# Reading a Thioredoxin-Fold Surface, One Substitution at a Time

The target is a thioredoxin domain-containing protein from Burkholderiales, possibly one domain of a longer chain. Proteins of this family typically carry a Cys-X-X-Cys active-site motif.

Target sequence: MSASEPLLIACLCAAWCGTCREYEPLFDSLRVEHPDAQFAWVDIEDNDEVLGPIDVENFPTLLIARGDTPLFFGTVLPHVQTLARLVQSAAEGNLPGVREMGLEGMPARIRALRSHDV

The binder is an antibody Fv, a heavy chain (H:) paired with a light chain (L:). Residues are numbered sequentially along each chain, not by an antibody scheme.

Starting binder, the first incumbent: VH: EVQLVESGGGLVKPGGSLKLSCAASGFSLRYGAISWVRQSPEKRLEWVAEVHGPFGIVYYPDTLTGRFTISRDNAKNTLYLEMTSLRSEDTAMYYCASMTKALDYWGQGTLVTVSA VL: DIVMTQSPSSLAVSVGEKVTMSCRSSQSITSIYRGKSYLAWFQQKPGQSPKMLIYWASTRASGVPDRFTGSGSGTDFTLTISSVQAEDLAVYYCKQWYLRHTFGGGTKLEIK

Folding the sequences together gives this model.
């Protein structure tokens, strides 16, 4: 995929969520396979400012964006093949885009958290 | 004030069933996570079930098989543990507990004794 | 399941002495993204329910005296009581909560 705009792959979670904790190692294994993408693990109870007007009650919730453009936003089951397919589709430009209102600026707010993926 | 109050324990013969309840107040069971934890006569603690999130996603330890069922009634703010095919090794004090990060609330427990 | 192993199983000390007990996990319970370990320590006094002392391996829960210190990461964790008091008579359990929940077997602290 073009290096002009990096992918952001962000997992929105809470520390109490067992589904999220099971997802963490799967998410990390995929990060290792995609070194040119930015992977972010966001605890929304510690970082609720990233949500803007969005209300996320179900976890894990995944955001995929290219640059500042959301490509996917939704609750995912912790299945590595599902995440891998989504990331590959995003890299190929094959995601249909996101129609949810209120996602504007969320990629930028997540990137501004300073410590994701490093 | 947060309170968790367990009930429904008692004496039961092997092969029997019990349904435990945990009434919660001052704490919404719909958000976050809540578990059943048991303590054997030998004082070993074992987590036996958890439910979390608005959709009520349930978890059990890998080592337990389907004899126990956790459920939650959000309207009554009450947690349940249904236990079937009970065995002597299920004898324990059963606690409901929120044991995450900043939330550490435990009930006083309800005793289940499985004895011939 | 992740197995948690505590040692020693029991010990006895005098008031004012330092106590160290250990907890080891069968695999790493440290989060790459948080830089913290999903480990908690619980105190259970006779006749009481367990009470959390430490979470994130080293963060004291509210109201827990400064004499209780948790440390460690990865697979090896330690609870230290710097100056034991009579009221510290209890069984101490560690618990991982990274993948489901698993308790250690406990360390019984007795006061001489």

The site surrounds the motif's first cysteine, Cys17. It offers an aromatic surface at target Trp16, a small patch at Ala15, and a positive charge at Arg21. Around these sit many acids: Glu22, Glu24, Asp43, Glu45, Asp46 and Glu57. In the starting model, the heavy chain covers Trp16 and reaches Glu57, while the light chain covers Ala15, Arg21 and the helix from Glu24 to Asp28.

Nothing here was made or tested in a laboratory: structures and binding outcomes alike are computed. Each mutant is compared with the incumbent, the best design so far.

## 1. L:Tyr38→Gly

If you tried L:Tyr38→Gly in the binder, what outcome for binding would you anticipate?

Result: A predicted decline; the incumbent stays. L:Tyr38, in CDR-L1, lies against target Arg21. Glycine has no side chain to replace that contact, which may explain the loss, though the mutant's modelled pose is too uncertain to read.

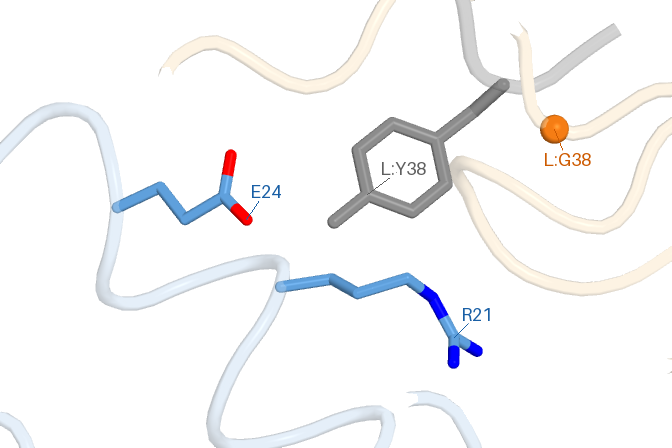
Close-up of L:Tyr38→Gly with target Arg21 and Glu24; the old side chain is gray, the new one orange and the target's residues blue. Only one of the repeated predictions is pictured each time, with dashes for its possible hydrogen bonds; the text goes by what most predictions agree on, which may be fewer bonds.

## 2. H:Gly32→Leu

Is H:Gly32→Leu something I'd regret ordering, binding-wise?

Result: Probably; predicted binding gets far worse, and the incumbent stays. H:Gly32, in CDR-H1, only grazes target Trp16. Leucine is much bulkier and may not fit in so tight a spot, but no reliable pose shows where it goes.

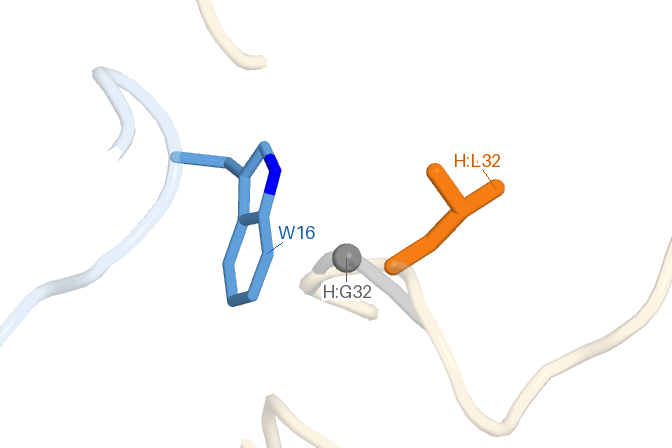
Close-up of H:Gly32→Leu with target Trp16.

## 3. L:Tyr38→Asp

Would the L:Tyr38→Asp mutant be a stronger or a weaker candidate for binding the target?

Result: Much weaker, by prediction; the incumbent stays. Aspartate's charge is opposite to that of target Arg21, the residue L:Tyr38 covers. That attraction apparently doesn't make up for losing the aromatic ring. The mutant's own contacts can't be read with confidence.

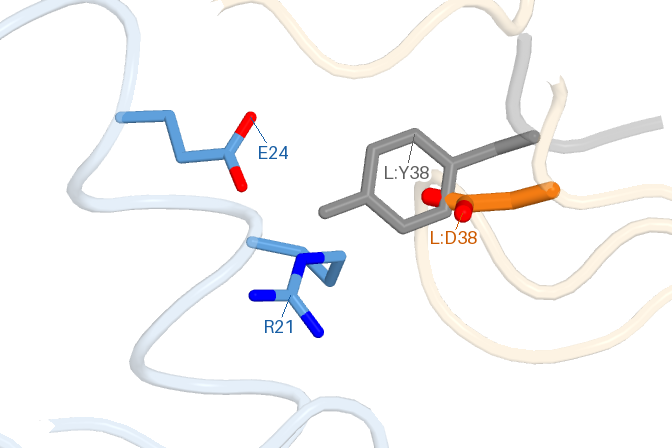
Close-up of L:Tyr38→Asp with target Arg21 and Glu24.

## 4. H:Gly32→Tyr with L:Ile32→Asn

Is the mutant carrying both H:Gly32→Tyr and L:Ile32→Asn predicted to bind the target more strongly?

Result: No, it appears to bind far more weakly; the incumbent stays. H:Gly32 has only a faint contact with target Trp16, while L:Ile32, in CDR-L1, rests on target Asp28. The pair adds bulk at one position and swaps a greasy side chain for a polar one at the other. Either could hurt; the trial can't separate them, and the pose is unreliable.

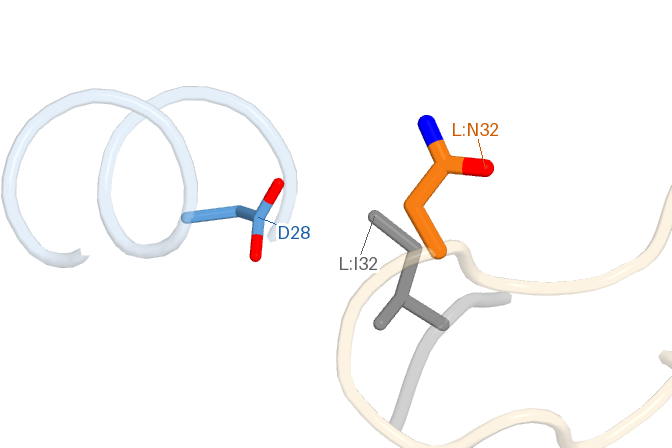
Close-up of L:Ile32→Asn, one of the two substitutions, with target Asp28.

## 5. H:Tyr31→Lys

Does H:Tyr31→Lys improve binding to the target?

Result: Yes, by prediction, and the mutant becomes the incumbent. In CDR-H1, H:Tyr31 brushes target Glu57; the lysine instead lightly touches Trp16 and Glu45. A positive charge may suit this acidic neighborhood. Still, the contacts are faint, and the salt bridge from H:Lys101 to target Asp46 disappears from the model, so they don't fully explain the gain.

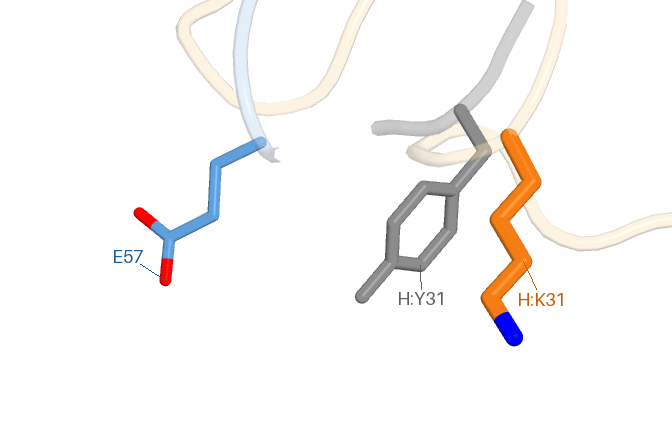
Close-up of H:Tyr31→Lys with target Glu57.

## 6. H:Gly53→Thr with H:Ala102→Trp

True or false: relative to the incumbent, H:Gly53→Thr together with H:Ala102→Trp would favor binding to the target.

Result: False; the pair is predicted to disfavor binding, and the incumbent stays. H:Gly53, in CDR-H2, loses its slight touch on target Trp16 on becoming threonine. H:Ala102, in CDR-H3, has no steady contact, yet its tryptophan replacement lies against target Ala15. Nearby, H:Pro54 reaches Asn58 and H:Phe55 reaches Thr75. These added contacts don't explain the decline, nor does the trial show which substitution causes it.

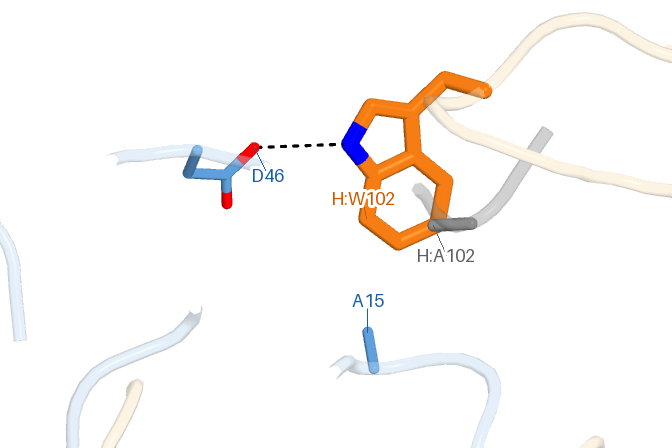
Close-up of H:Ala102→Trp, one of the two substitutions, with target Ala15 and Asp46, the old binder laid onto the new pose.

## 7. L:Tyr38→Lys

What would you anticipate for binding if you put L:Tyr38→Lys into the binder?

Result: A large predicted decline; the incumbent stays. In the current model L:Tyr38 covers target Arg21 and hydrogen-bonds to Glu24. Lysine could in principle pair with Glu24, but it shares Arg21's positive charge and lacks the ring, a likely poor trade. Its pose is not dependable.

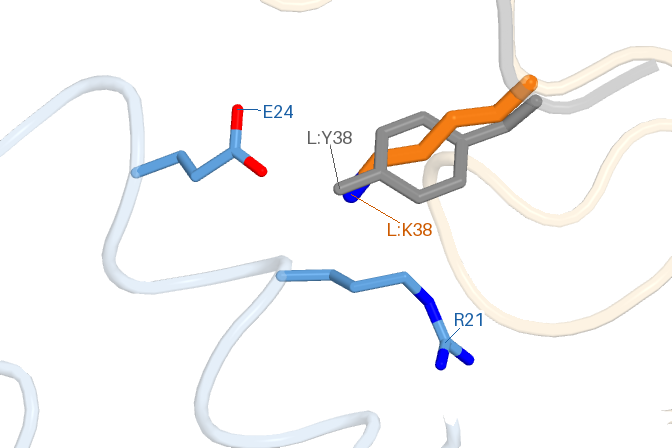
Close-up of L:Tyr38→Lys with target Arg21 and Glu24, the mutant laid onto the earlier design's pose.

## 8. L:Arg34→Tyr

Would I regret ordering L:Arg34→Tyr, binding-wise?

Result: No, it is predicted to improve binding, and it is carried forward. L:Arg34, in CDR-L1, lies on target Ala15 and forms a salt bridge with Asp43. The tyrosine keeps a polar link to Asp43 as a hydrogen bond, adds another to the backbone of Ala15, and reaches Trp41. Tyrosine's mix of ring and hydroxyl may suit this spot, which is part greasy, part acidic. The salt bridge from H:Lys101 to Asp46 also returns.

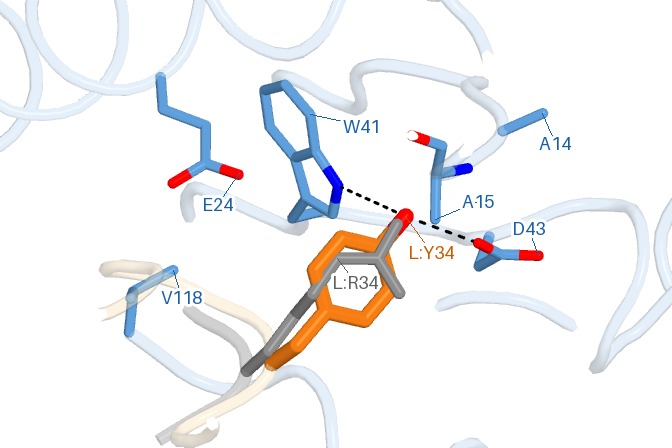
Close-up of L:Arg34→Tyr with target Ala14, Ala15, Glu24, Trp41, Asp43 and Val118.

## 9. L:Tyr33→His

Would the L:Tyr33→His mutant be a stronger or a weaker candidate than the incumbent?

Result: Weaker, by prediction; the incumbent stays. L:Tyr33, in CDR-L1, spreads over target Glu24, Phe27, Asp28, Trp41 and Val118, and hydrogen-bonds to the backbone of Asp28. Histidine keeps Glu24, Phe27 and Trp41 and bonds to the backbone of Glu24 instead, but loses Asp28 and Val118. Its smaller ring probably covers less.

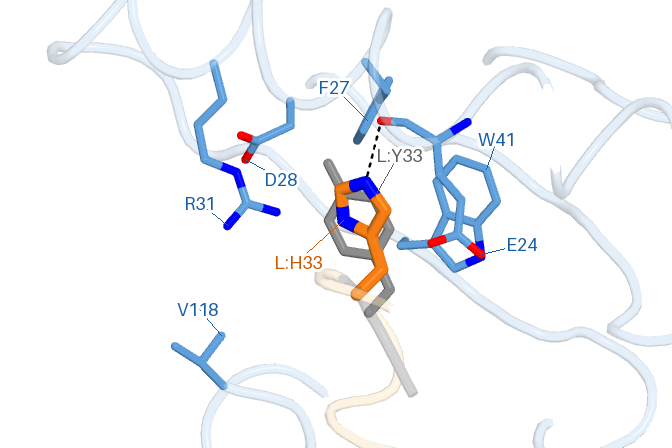
Close-up of L:Tyr33→His with target Glu24, Phe27, Asp28, Arg31, Trp41 and Val118.

## 10. L:Tyr38→Gln

Is the L:Tyr38→Gln mutant predicted to bind the target more strongly?

Result: No, it appears to bind far more weakly; the incumbent stays. Glutamine is neutral and can hydrogen-bond, so it might have kept the link to target Glu24. What it cannot supply is an aromatic face for Arg21, the probable shortfall. No trustworthy pose confirms this.

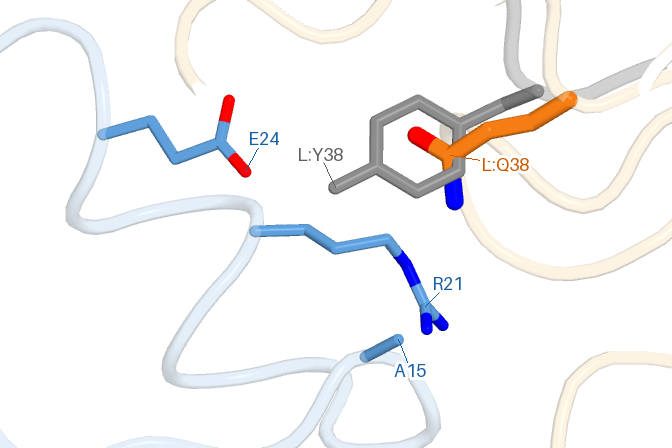
Close-up of L:Tyr38→Gln with target Ala15, Arg21 and Glu24.

## 11. H:Glu50→Trp

Does H:Glu50→Trp improve binding to the target?

Result: No, it is predicted to make binding much worse; the incumbent stays. H:Glu50, beside CDR-H2's other contact residues, only just meets target Arg21, but its negative charge is complementary there. Tryptophan removes the charge and adds considerable bulk, and either may matter. The model offers no dependable placement for it.

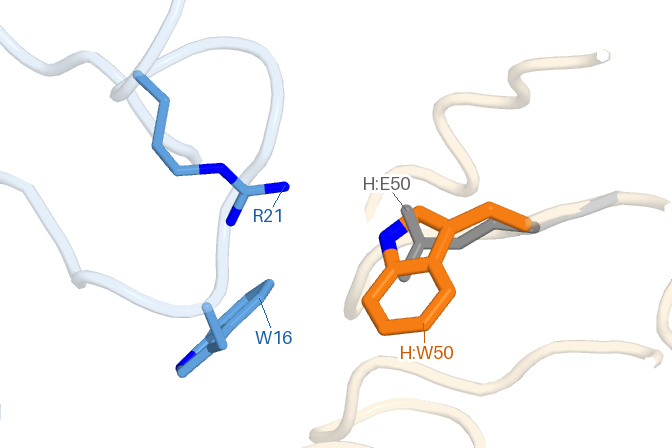
Close-up of H:Glu50→Trp with target Trp16 and Arg21, the mutant laid onto the earlier design's pose.

## 12. L:Tyr38→Ser with L:Leu99→Met

True or false: relative to the incumbent, combining L:Tyr38→Ser with L:Leu99→Met would favor binding.

Result: False; the pair is predicted to disfavor binding strongly, and the incumbent stays. L:Tyr38 holds target Arg21 and Glu24, while L:Leu99, in CDR-L3, rests on Glu22. Serine is too small to replace the tyrosine's ring, whereas leucine to methionine is a milder, greasy-for-greasy swap. The first change is the likelier culprit, but the two aren't tested apart, and the pose is unclear.

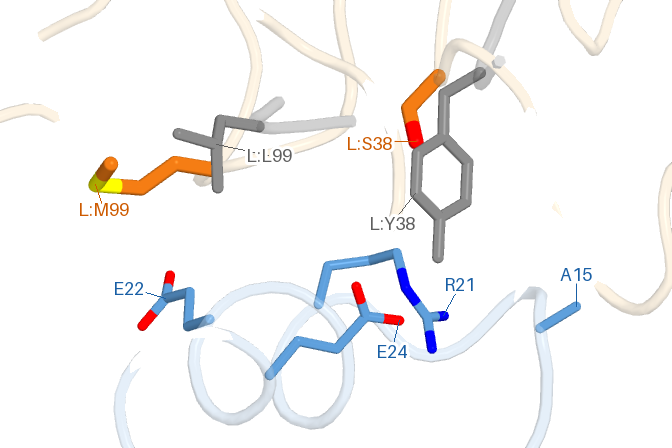
Close-up of L:Tyr38→Ser and L:Leu99→Met with target Ala15, Arg21, Glu22 and Glu24.

## 13. H:Tyr59→Ser with L:Trp97→Arg

What outcome would you anticipate from H:Tyr59→Ser and L:Trp97→Arg made together?

Result: A large predicted decline; the incumbent stays. H:Tyr59, in CDR-H2, lies on target Gly18 and Glu22 and hydrogen-bonds to the backbone of Thr19; serine holds none of this steadily. L:Trp97, in CDR-L3, covers Ala15 and Arg21. Arginine keeps only the backbone hydrogen bond to Arg21 and brings a like charge close to it. Both losses plausibly contribute, in unknown shares.

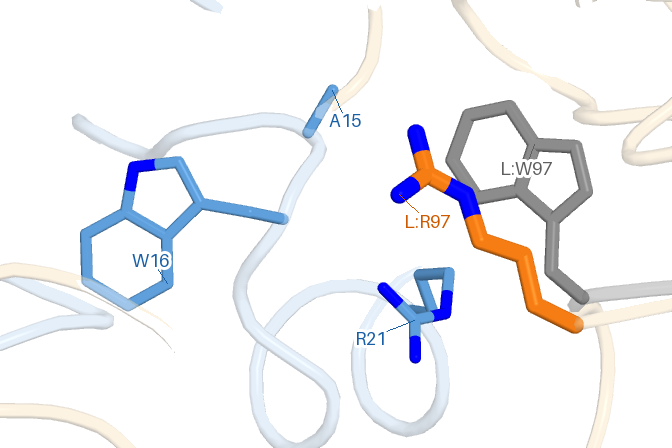
Close-up of L:Trp97→Arg, one of the two substitutions, with target Ala15, Trp16 and Arg21.

## 14. L:Tyr33→Arg

Is L:Tyr33→Arg a substitution I'd regret ordering?

Result: Probably; predicted binding gets far worse, and the incumbent stays. The surroundings include acids, target Glu24 and Asp28, which might seem to welcome arginine. But L:Tyr33 also covers Phe27 and Trp41, and losing its ring there may cost more than the charge returns. The new side chain's position is uncertain.

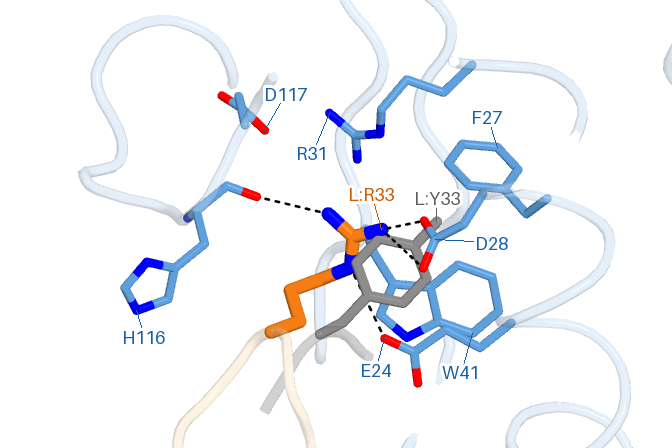
Close-up of L:Tyr33→Arg with target Glu24, Phe27, Asp28, Arg31, Trp41, His116 and Asp117.

## 15. H:Pro54→Ala with H:Thr100→Arg

Would the mutant with H:Pro54→Ala and H:Thr100→Arg be a stronger or a weaker candidate?

Result: Stronger, by prediction, and both substitutions are carried forward. H:Pro54, in CDR-H2, lies against target Glu57. Alanine keeps that contact and adds backbone hydrogen bonds with Glu57 and Asn58, perhaps because its backbone is freer to form them than proline's. In CDR-H3, H:Thr100 rests on Trp16, which the arginine merely skims. The contacts point toward alanine, but the pair was never split.

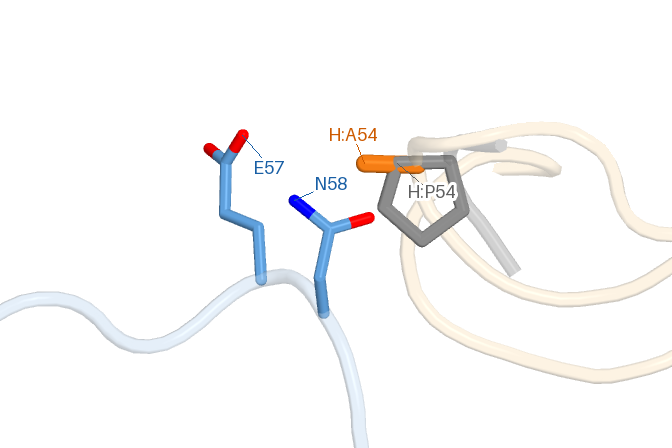
Close-up of H:Pro54→Ala, one of the two substitutions, with target Glu57 and Asn58.

## 16. H:Phe55→Glu

Is the H:Phe55→Glu mutant predicted to bind the target more strongly?

Result: No, it appears comparable; the incumbent stays. H:Phe55, in CDR-H2, lies on target Asn58 and Thr75 and makes a backbone hydrogen bond to Asn58. Glutamate keeps only the packing against Asn58, and H:Ala54 loses its own bond to that residue. The contacts suggest a loss that the predicted outcome doesn't show.

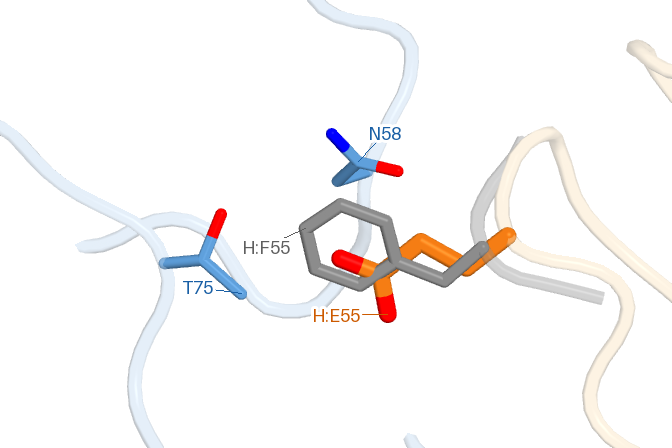
Close-up of H:Phe55→Glu with target Asn58 and Thr75.

## The final design

The overall best is the starting binder plus H:Tyr31→Lys, L:Arg34→Tyr, H:Pro54→Ala and H:Thr100→Arg. It is predicted to bind far better than the start, with a confidently modelled interface.

Final binder: VH: EVQLVESGGGLVKPGGSLKLSCAASGFSLRKGAISWVRQSPEKRLEWVAEVHGAFGIVYYPDTLTGRFTISRDNAKNTLYLEMTSLRSEDTAMYYCASMRKALDYWGQGTLVTVSA VL: DIVMTQSPSSLAVSVGEKVTMSCRSSQSITSIYYGKSYLAWFQQKPGQSPKMLIYWASTRASGVPDRFTGSGSGTDFTLTISSVQAEDLAVYYCKQWYLRHTFGGGTKLEIK

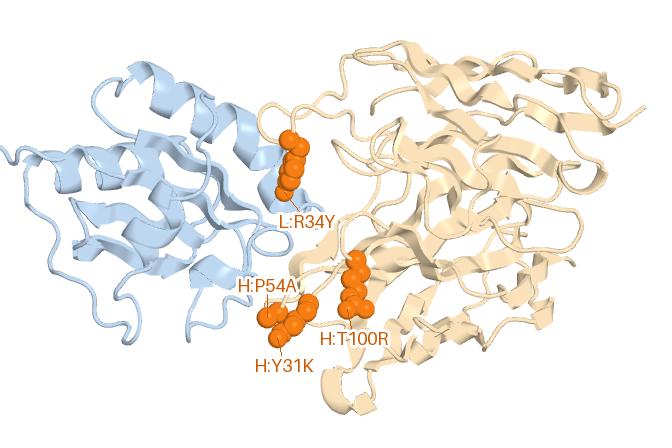
The whole final complex, with the target pale blue, the binder pale orange, and the side chains that differ from the start shown as orange spheres.

## What this target wants from a binder

The predictions favor tyrosines in CDR-L1. At L:38, facing target Arg21 and Glu24, glycine, aspartate, lysine and glutamine all lose ground, as does serine in a pair; charge or polarity alone doesn't replace the ring. At L:33, over Phe27 and Trp41, histidine falls short and arginine falls further. At L:34, tyrosine outdoes arginine beside Ala15 and Asp43.

On the heavy chain, lysine is favored at H:31, near acids. Glycine looks best kept at H:32, where leucine fares badly and tyrosine fails in a pair, and glutamate at H:50, near Arg21. Alanine at H:54 and arginine at H:100 are favored only together. H:55 appears tolerant, accepting phenylalanine or glutamate.

H:Tyr59 and L:Trp97 make broad contacts worth preserving, though they were changed only jointly. The main things to avoid are bulk at H:32, loss of the rings at L:33 and L:38, and, more tentatively, added positive charge beside Arg21.